How does a binder hold a surface that mixes greasy side chains, exposed backbone and charged arginines? Burying the first is favorable, but the others give up water and need polar partners in return. That is the problem posed by this site on ThiS, a thiamine biosynthesis protein from Pseudomonadota. Every structure and binding verdict here comes from computation, not experiment.

The target: MSEFTLNNEPRPWRPDLSVATLLAEQGRAADAVATALNGAFLPRARRETTLIQPGDALTLIQPITGG

The starting nanobody: DVQLVESGGGLVQAGGSLRLSCAASGFTVRNAAMYWGRQAPGKGREWVSGIEPGDGILAYASSVKGRFTISRDNAKNTLYLQMNNLKPEDTALYYCVKDNPDITDPSLPLWDLGYWGQGTQVTVSS

This is the structural model for those sequences.
């Protein structure tokens, strides 16, 4: 299956889909979310160079400031 | 050269608290993406909490949100994890990770794109 998950929801996978491109397609500002990929924290600066692969699990997390 | 030294782990009863420290050298903690990860015996690694450079945007895994607090002290160049209301499932080796933006190899797992400390053991008894 050529799919990945976004917050546990299946999505169609396609080649050359970066995390940064996915967030832009979702209408999300880069500083409005934190991200984890396959159980690892994905720093904002790596999103443009991180290509989603089939079977990847991407999690969007609401960031916290001030606790 | 980059060094990360974790401390503050130990044995604690369920419901207790610990504060982990990650003393950093070779870089300025405010300028780096950093996070805490953990690994329980026989389990895979999982992220716990992360902090972005600059304004300090904070993120928490759902399993620890509301119980753990990540922070940093820029004057001491140290990253902290305050852990409250600890549960036996929090038992793990906890390690501090600094992202290394010079590593760009797309074949490497995300966990391998950073510098790691040796870890500090947290054991929560029931």
């Amino acid at each position: 299956m050529s799919e990945f998950t976004l917050n546990n929801e299946p999505r169609p996978w396609r080649p050359d889909l970066s995390v940064a491109t996915l967030l832009a397609e979702q209408g999300r500002a880069a500083d409005a979310v934190a991200t984890a990929l396959n159980g690892a924290f994905l720093p904002r600066a790596r999103r443009e160079t991180t290509l989603i692969q089939p079977g990847d699990a991407l999690t969007l997390i609401q960031p916290i400031t001030g606790g | 050269d980059v060094q990360l030294v974790e401390s503050g782990g130990g044995l604690v009863q369920a419901g207790g608290s610990l504060r982990l420290s990650c003393a950093a050298s070779g870089f300025t903690v405010r300028n780096a993406a950093m996070y805490w990860g953990r690994q329980a015996p026989g389990k895979g690694r999982e992220w716990v909490s992360g902090i972005e450079p600059g304004d300090g945007i904070l993120a928490y895994a759902s399993s620890v949100k509301g119980r753990f607090t990540i922070s940093r002290d820029n004057a001491k160049n140290t990253l902290y994890l305050q852990m409250n209301n600890l549960k036996p499932e929090d038992t793990a080796l906890y390690y501090c990770v600094k992202d290394n933006p010079d590593i760009t190899d797309p074949s490497l797992p995300l966990w391998d794109l950073g510098y790691w400390g040796q870890g500090t053991q947290v054991t929560v008894s029931s």

Numbering is sequential along each chain. Target residues are identified as such, and all others belong to the binder. Each variant is made from the parent, the best design so far.

## Variant 1: a ring in CDR1

Tyr35 rests against the target's Phe41. Claim: changing Tyr35 to His makes a better binder than the parent. Agree or disagree?

Result: Disagree; it is predicted to bind worse. His35 still meets the target's Phe41, but framework Trp47 loses its contact with the target's Ala36 and its backbone hydrogen bond to the target's Gly39. The smaller, more polar ring probably supports this patch less well.

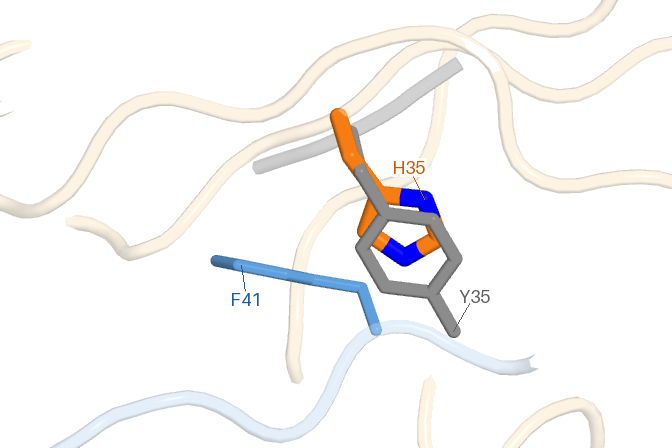
Tyr35 to His beside the target's Phe41, with the old side chain gray, the new one orange and the target blue. Dashes in these pictures mark polar contacts in a single prediction; the discussion ignores those that don't recur across predictions.

## Variant 2: an amide in CDR2

Ile57 lies against the target's Asp31 and Pro63. With Ile57 changed to Asn, can the variant out-bind the parent?

Result: Yes, in the prediction it can, and it becomes the parent. Asn57 keeps the proline contact and hydrogen-bonds to the backbone of the target's Asp31, while Leu58 reaches the target's Gly67. The amide likely satisfies a polar group that isoleucine could only cover.

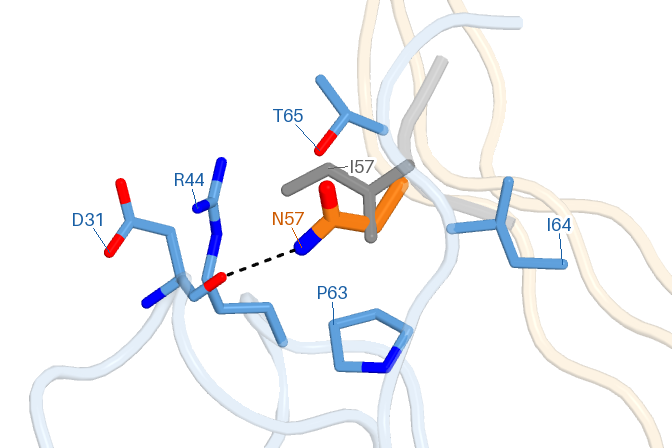
Ile57 to Asn, with the target's Asp31, Pro63 and Ile64.

## Variant 3: a proline in CDR3

Pro101 only grazes the target's Arg46. What does changing Pro101 to Thr do to affinity?

Result: It leaves predicted affinity about unchanged, so the parent stays. Thr101 grazes the same arginine, and Leu58 slips off the target's Gly67. The proline ring itself seems dispensable.

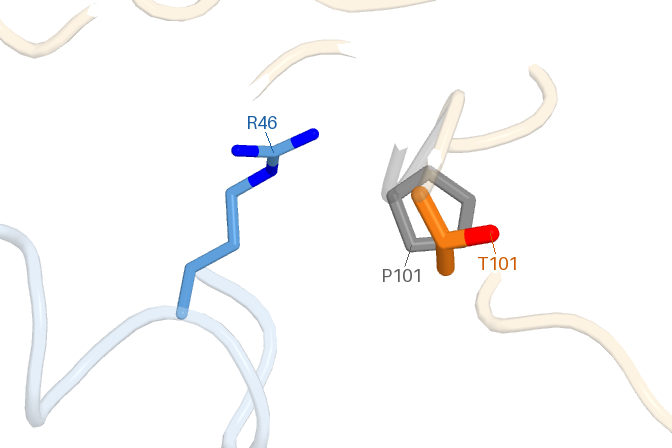
Pro101 to Thr near the target's Arg46.

## Variant 4: two neighbors of an arginine

In CDR3, the backbone of Asn100 hydrogen-bonds to the target's Arg46, and Leu113 leans on that arginine. Claim: changing Asn100 to Pro and Leu113 to Glu improves binding. Agree or disagree?

Result: Disagree; it is predicted to bind far worse, and no reliable binding geometry emerges. Glutamate near arginine sounds attractive, but it replaces a nonpolar contact, and proline may distort the loop. Either change could be responsible.

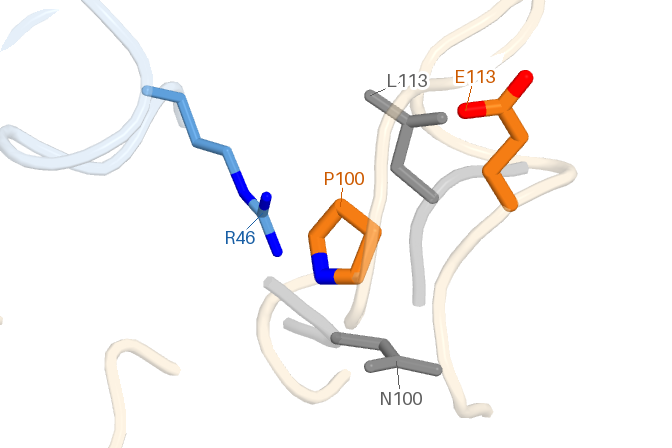
Asn100 to Pro and Leu113 to Glu, with the target's Arg46.

## Variant 5: larger aromatics

Ala33 in CDR1 touches the target's Pro43, and Leu110 in CDR3 sits against the target's Leu37, Ala40 and Leu42. With Ala33 changed to Tyr and Leu110 to Trp, can the variant out-bind the parent?

Result: No, it falls far short in the prediction. Tyr33 adds contact with the target's Phe41, but Trp110 keeps only the target's Ala40, and Trp47 loses its hold on the target's Ala36 and Gly39. One or both rings may be too bulky for a close fit.

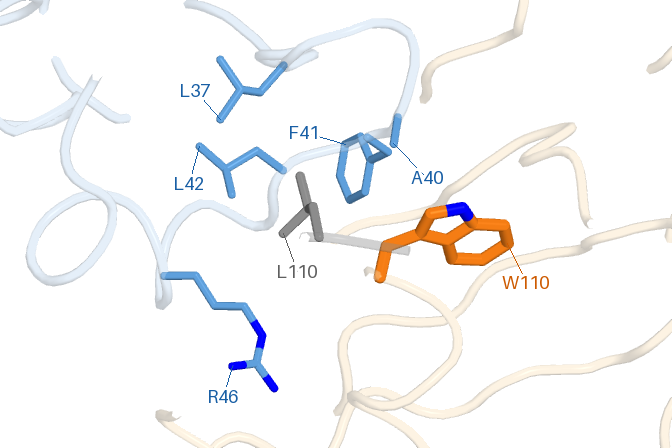
Leu110 to Trp, with the target's Leu37, Ala40 and Leu42.

## Variant 6: an amide and an acid

Asn57 hydrogen-bonds to the backbone of the target's Asp31, while Asp112 in CDR3 makes no lasting contact. What does changing Asn57 to Ile and Asp112 to Gly do to affinity?

Result: It lowers predicted affinity. Ile57 touches the target's Asp31 and Pro63 without the hydrogen bond, and Gly112 stays clear of the target. Losing that bond fits variant 2, though glycine may also loosen CDR3.

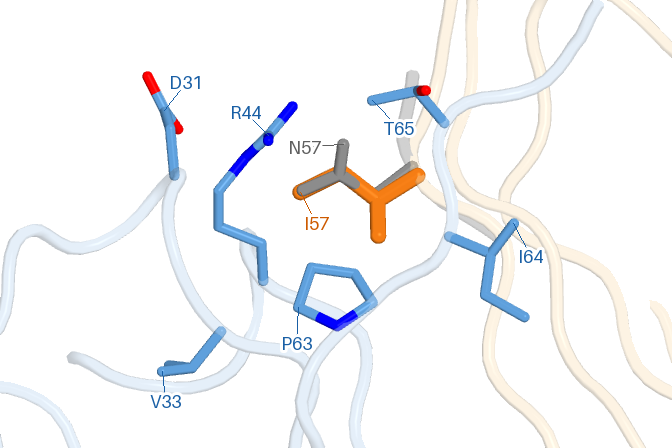
Asn57 to Ile, with the target's Asp31 and Pro63.

## Variant 7: two positions in CDR2

Glu52 contacts the target's Pro43 and Arg44, hydrogen-bonding to the arginine's backbone. Gly56 brushes the target's Gly66 and Gly67. Claim: changing Glu52 to Gln and Gly56 to Thr makes a better binder. Agree or disagree?

Result: Disagree; it is expected to bind worse. Gln52 keeps the hydrogen bond, Thr56 gains a main-chain bond to the target's Gly66, and Asp55 forms a salt bridge with the target's Arg44. These gains do not explain the decline, which may reflect the lost charge or lost glycine flexibility.

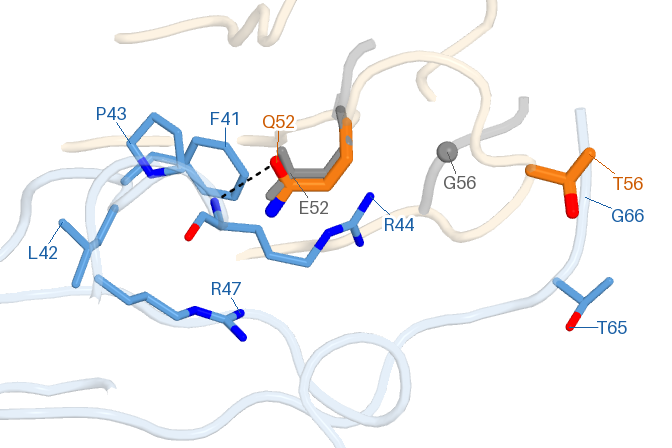
Glu52 to Gln and Gly56 to Thr, with the target's Pro43, Arg44 and Gly66.

## Variant 8: around the phenylalanine

Tyr35 rests on the target's Phe41, and Ile51 in CDR2 lightly touches the target's Phe41 and Gly67. With Tyr35 changed to His and Ile51 to Thr, can the variant out-bind the parent?

Result: No, it is predicted to fall far short. Both new residues still reach the phenylalanine, Thr51 only faintly, and Leu58 leaves the target's Gly67. His35 was already unfavorable alone, and threonine may add to the cost by weakening the nanobody's own packing.

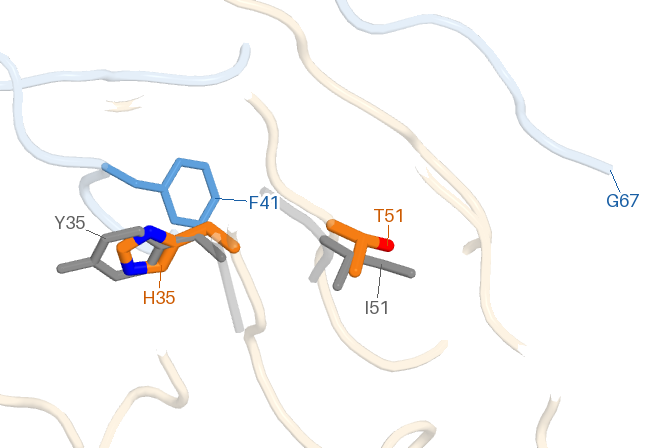
Tyr35 to His and Ile51 to Thr, with the target's Phe41 and Gly67.

## Variant 9: nonpolar groups at the edge

Gly54 in CDR2 has no consistent partner on the target, and Pro101 skims the target's Arg46. What does changing Gly54 to Leu and Pro101 to Val do to affinity?

Result: It lowers computed affinity. Leu54 finds no partner, Val101 only skims the target's Ala45 and Arg46, and Leu58 loses the target's Gly66 and Gly67. The new side chains may disturb their loops while burying little.

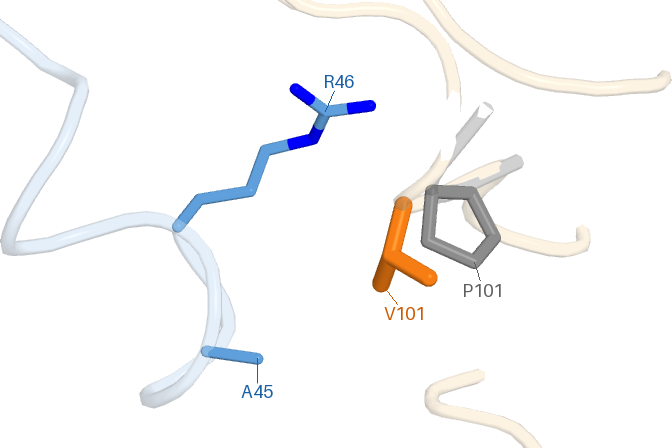
Pro101 to Val near the target's Ala45 and Arg46.

## Variant 10: exchanging polarity

Asn57 bonds to the backbone of the target's Asp31, and Leu110 covers the target's Leu37, Ala40 and Leu42. Claim: changing Asn57 to Ile and Leu110 to Asp improves binding. Agree or disagree?

Result: Disagree; it is predicted to bind far worse. The hydrogen bond at 57 disappears, and Asp110 touches only the target's Ala40. The drop exceeds that of variant 6, which also carries Ile57, suggesting that a carboxylate is costly on this greasy patch.

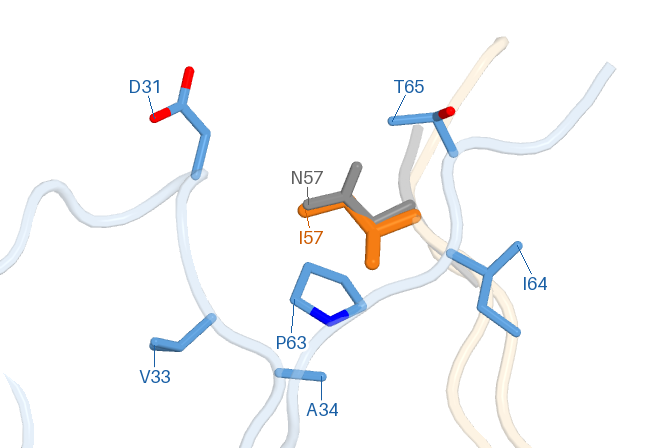
Asn57 to Ile, with the target's Asp31 and Pro63.

## Variant 11: a ring in CDR3

Asn100 hydrogen-bonds to the target's Arg46 through its backbone. With Asn100 changed to Tyr, can the variant out-bind the parent?

Result: No, its predicted binding falls far short. The backbone bond survives, Glu52 gains a salt bridge with the target's Arg44, and Leu58 loses the target's Gly67. These shifts do not explain so large a drop. Perhaps asparagine helps shape CDR3.

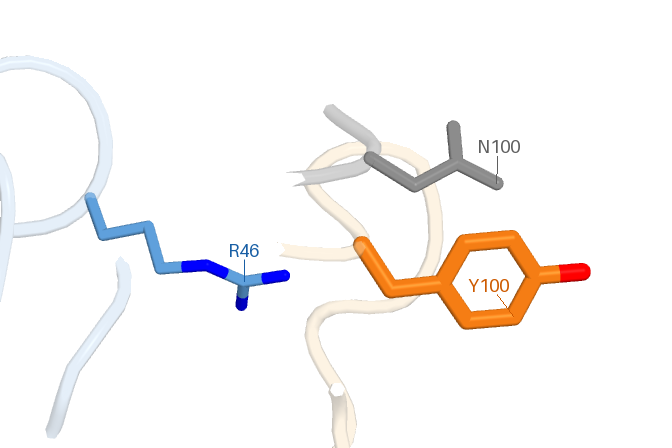
Asn100 to Tyr beside the target's Arg46.

## Variant 12: a glycine in CDR2

Gly54 makes no lasting contact with the target. What does changing Gly54 to Leu, by itself, do to affinity?

Result: It leaves modelled affinity about unchanged, and the parent stays. Leu54 just brushes the target's Gly67, while Leu58 loses the target's Gly66. This points to Val101, alone or combined with Leu54, as the likely trouble in variant 9.

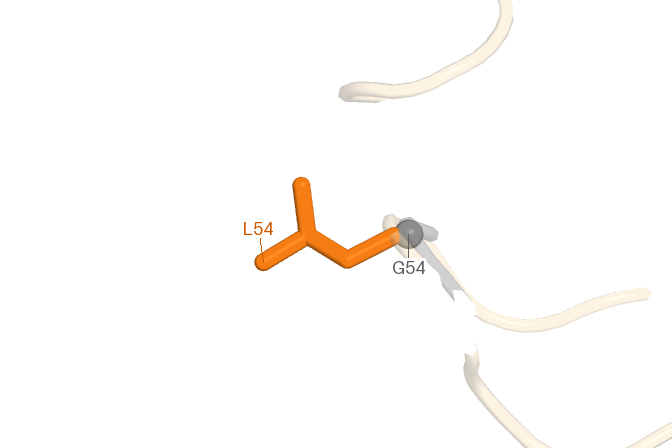
Gly54 to Leu, with no target residue near enough to be drawn.

## Variant 13: a lysine and a valine

Leu58 in CDR2 pairs backbone to backbone with the target's Ile64 and lies along the target's Gly66 and Gly67. Trp111 in CDR3 covers the target's Gly39 and Ala40. Claim: changing Leu58 to Lys and Trp111 to Val makes a better binder. Agree or disagree?

Result: Agree, it is predicted to bind better, and both changes pass into the new parent. Lys58 keeps the backbone pairing and hydrogen-bonds to the main chain of the target's Gly66. Asp55 gains a salt bridge with the target's Arg44, while Val111 hardly reaches the target's Ala40. Lysine plausibly suits the exposed backbone of the target's tail, but neither change is tested alone.

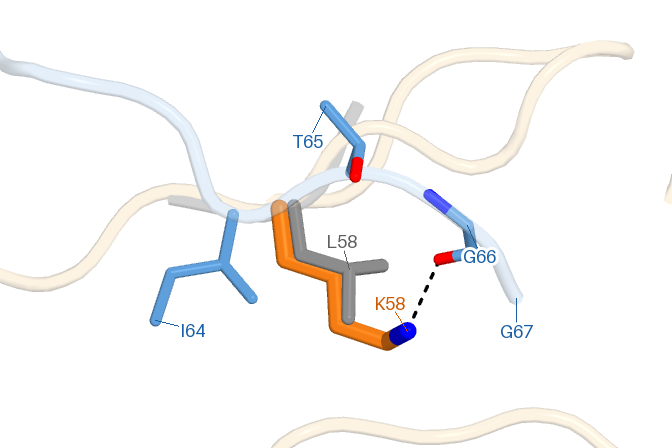
Leu58 to Lys beside the target's Ile64, Thr65, Gly66 and Gly67.

## Variant 14: one larger, one more polar

Gly56 lightly touches the target's Ile64, Gly66 and Gly67, and Leu113 leans on the target's Arg46. With Gly56 changed to Tyr and Leu113 to Asn, can the variant out-bind the parent?

Result: No, it is computed to fall far short. Tyr56 only brushes the target's Gly66, and Asn113 nearly loses the arginine. Leucine may be needed against arginine's hydrocarbon stem, or tyrosine may strain CDR2.

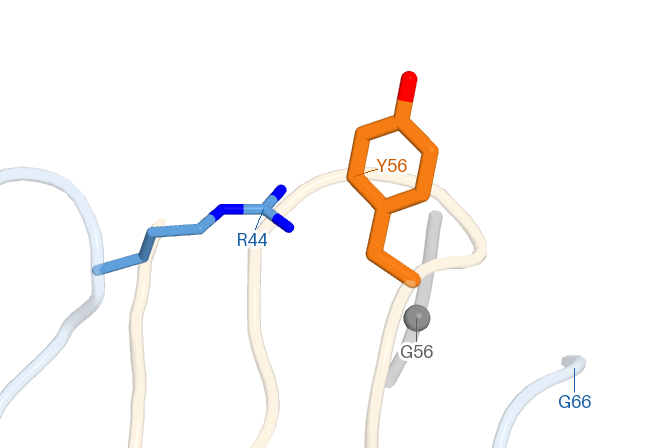
Gly56 to Tyr, with the target's Arg44 and Gly66.

## Variant 15: a ring and a carboxylate

Tyr35 meets the target's Phe41. Asp99 in CDR3 touches the target's Pro43 and forms a salt bridge with the target's Arg46. What does changing Tyr35 to Asn and Asp99 to Leu do to affinity?

Result: It lowers predicted affinity sharply, leaving no trustworthy placement on the target. Asparagine has no ring and leucine cannot form a salt bridge, so either loss, or both, could be responsible.

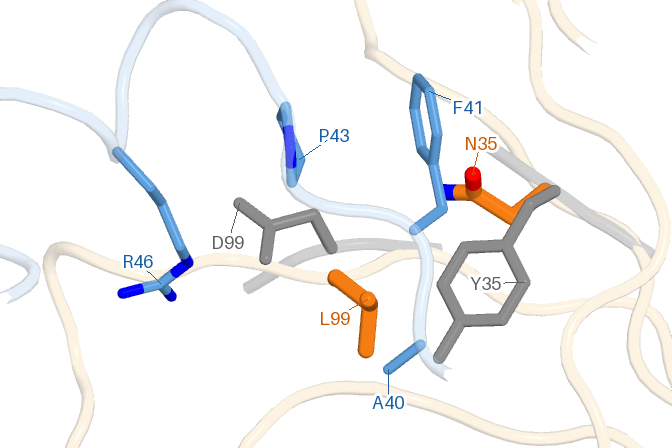
Tyr35 to Asn and Asp99 to Leu, laid onto the parent's pose, with the target's Phe41, Pro43 and Arg46.

## Variant 16: acids to amides

Glu52 lies along the target's Phe41, Pro43 and Arg44, and Asp99 pairs with the target's Arg46. Claim: changing Glu52 to Gln and Asp99 to Gln improves binding. Agree or disagree?

Result: Disagree; it is expected to bind far worse, with no dependable arrangement of the complex. Amides can hydrogen-bond but cannot offset the arginines' charge. Gln52 remained docked in variant 7, which casts suspicion on losing Asp99, although the parents differ.

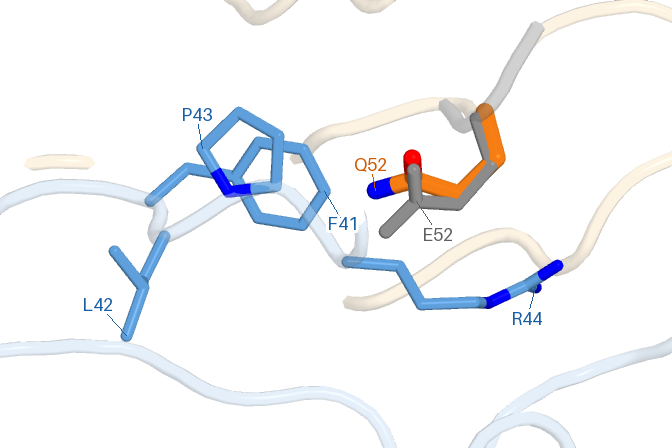
Glu52 to Gln, laid onto the parent's pose, with the target's Phe41, Pro43 and Arg44.

## Variant 17: two tryptophans

Met34 in CDR1 grazes the target's Phe41, and Val111 grazes the target's Ala40. With Met34 changed to Trp and Val111 to Trp, can the variant out-bind the parent?

Result: Yes, it is predicted to, and it becomes the parent with both changes. Trp111 settles against the target's Ala40 and Leu110 regains the target's Leu37, though Asp55 now lies near the like-charged Asp31 of the target. Trp34 makes no sustained target contact. Restored nonpolar coverage is a plausible reason, but Trp34 could contribute from within the nanobody.

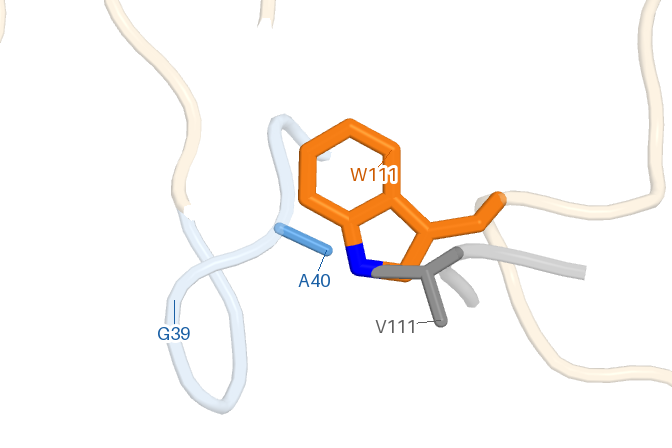
Val111 to Trp beside the target's Gly39 and Ala40.

## Variant 18: a shorter side chain

Glu52 touches the target's Pro43 and Arg44 and hydrogen-bonds to the arginine's backbone. What does changing Glu52 to Thr do to affinity?

Result: It lowers predicted affinity greatly, and no convincing bound position remains. Threonine is uncharged and probably too short for the backbone bond that both glutamate and, in variant 7, glutamine can make.

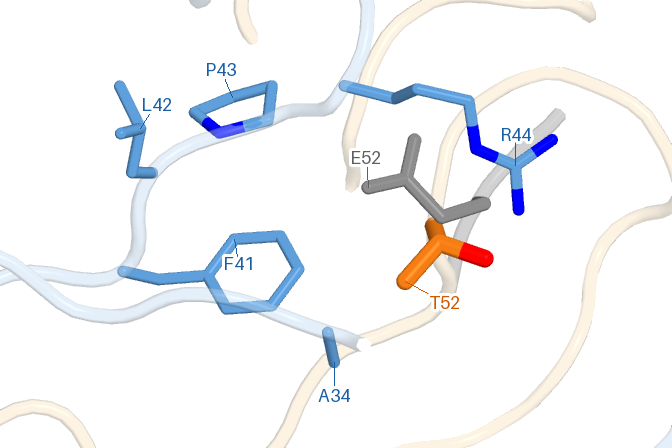
Glu52 to Thr, laid onto the parent's pose, with the target's Phe41, Pro43 and Arg44.

## What this target wants

The best design is variant 17, predicted to bind far better than the start, with a confidently modelled interface. It carries Met34 to Trp, Ile57 to Asn and Leu58 to Lys, with the original Trp111 restored.

Its sequence: DVQLVESGGGLVQAGGSLRLSCAASGFTVRNAAWYWGRQAPGKGREWVSGIEPGDGNKAYASSVKGRFTISRDNAKNTLYLQMNNLKPEDTALYYCVKDNPDITDPSLPLWDLGYWGQGTQVTVSS

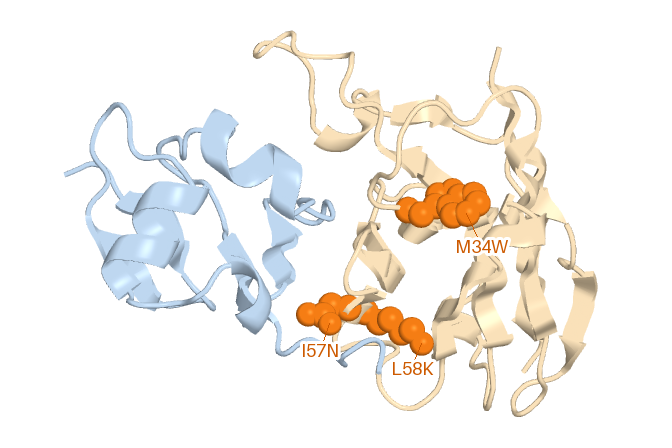
The final complex, target pale blue and binder pale orange, with side chains that differ from the start as orange spheres.

The predictions favor fitted nonpolar contacts across the middle of the site: Tyr35 and Trp47 on the target's Phe41, Leu110 on the target's Leu37, Ala40 and Leu42, and probably Trp111 on the target's Ala40. Trp47 is never varied, so its role rests on contacts alone.

Around the target's arginines, they favor acids and an intact CDR3. Glu52 reaches the backbone of the target's Arg44, while the target's Arg46 is held by Asp99, Leu113 and the backbones of Asn100 and Ile103. Where target backbone is exposed, they favor hydrogen-bond donors: Asn57 for the target's Asp31 and, less certainly, Lys58 beside the target's tail.

Leu54 and Thr101 are each tolerated without predicted gain. The predictions argue against a smaller, more polar residue at 35, a short one at 52 and tyrosine at 100. With less certainty, because the changes come in pairs, they also argue against neutralizing Asp99, replacing Gly56, making Leu113 polar, or putting charge or extra bulk at 110.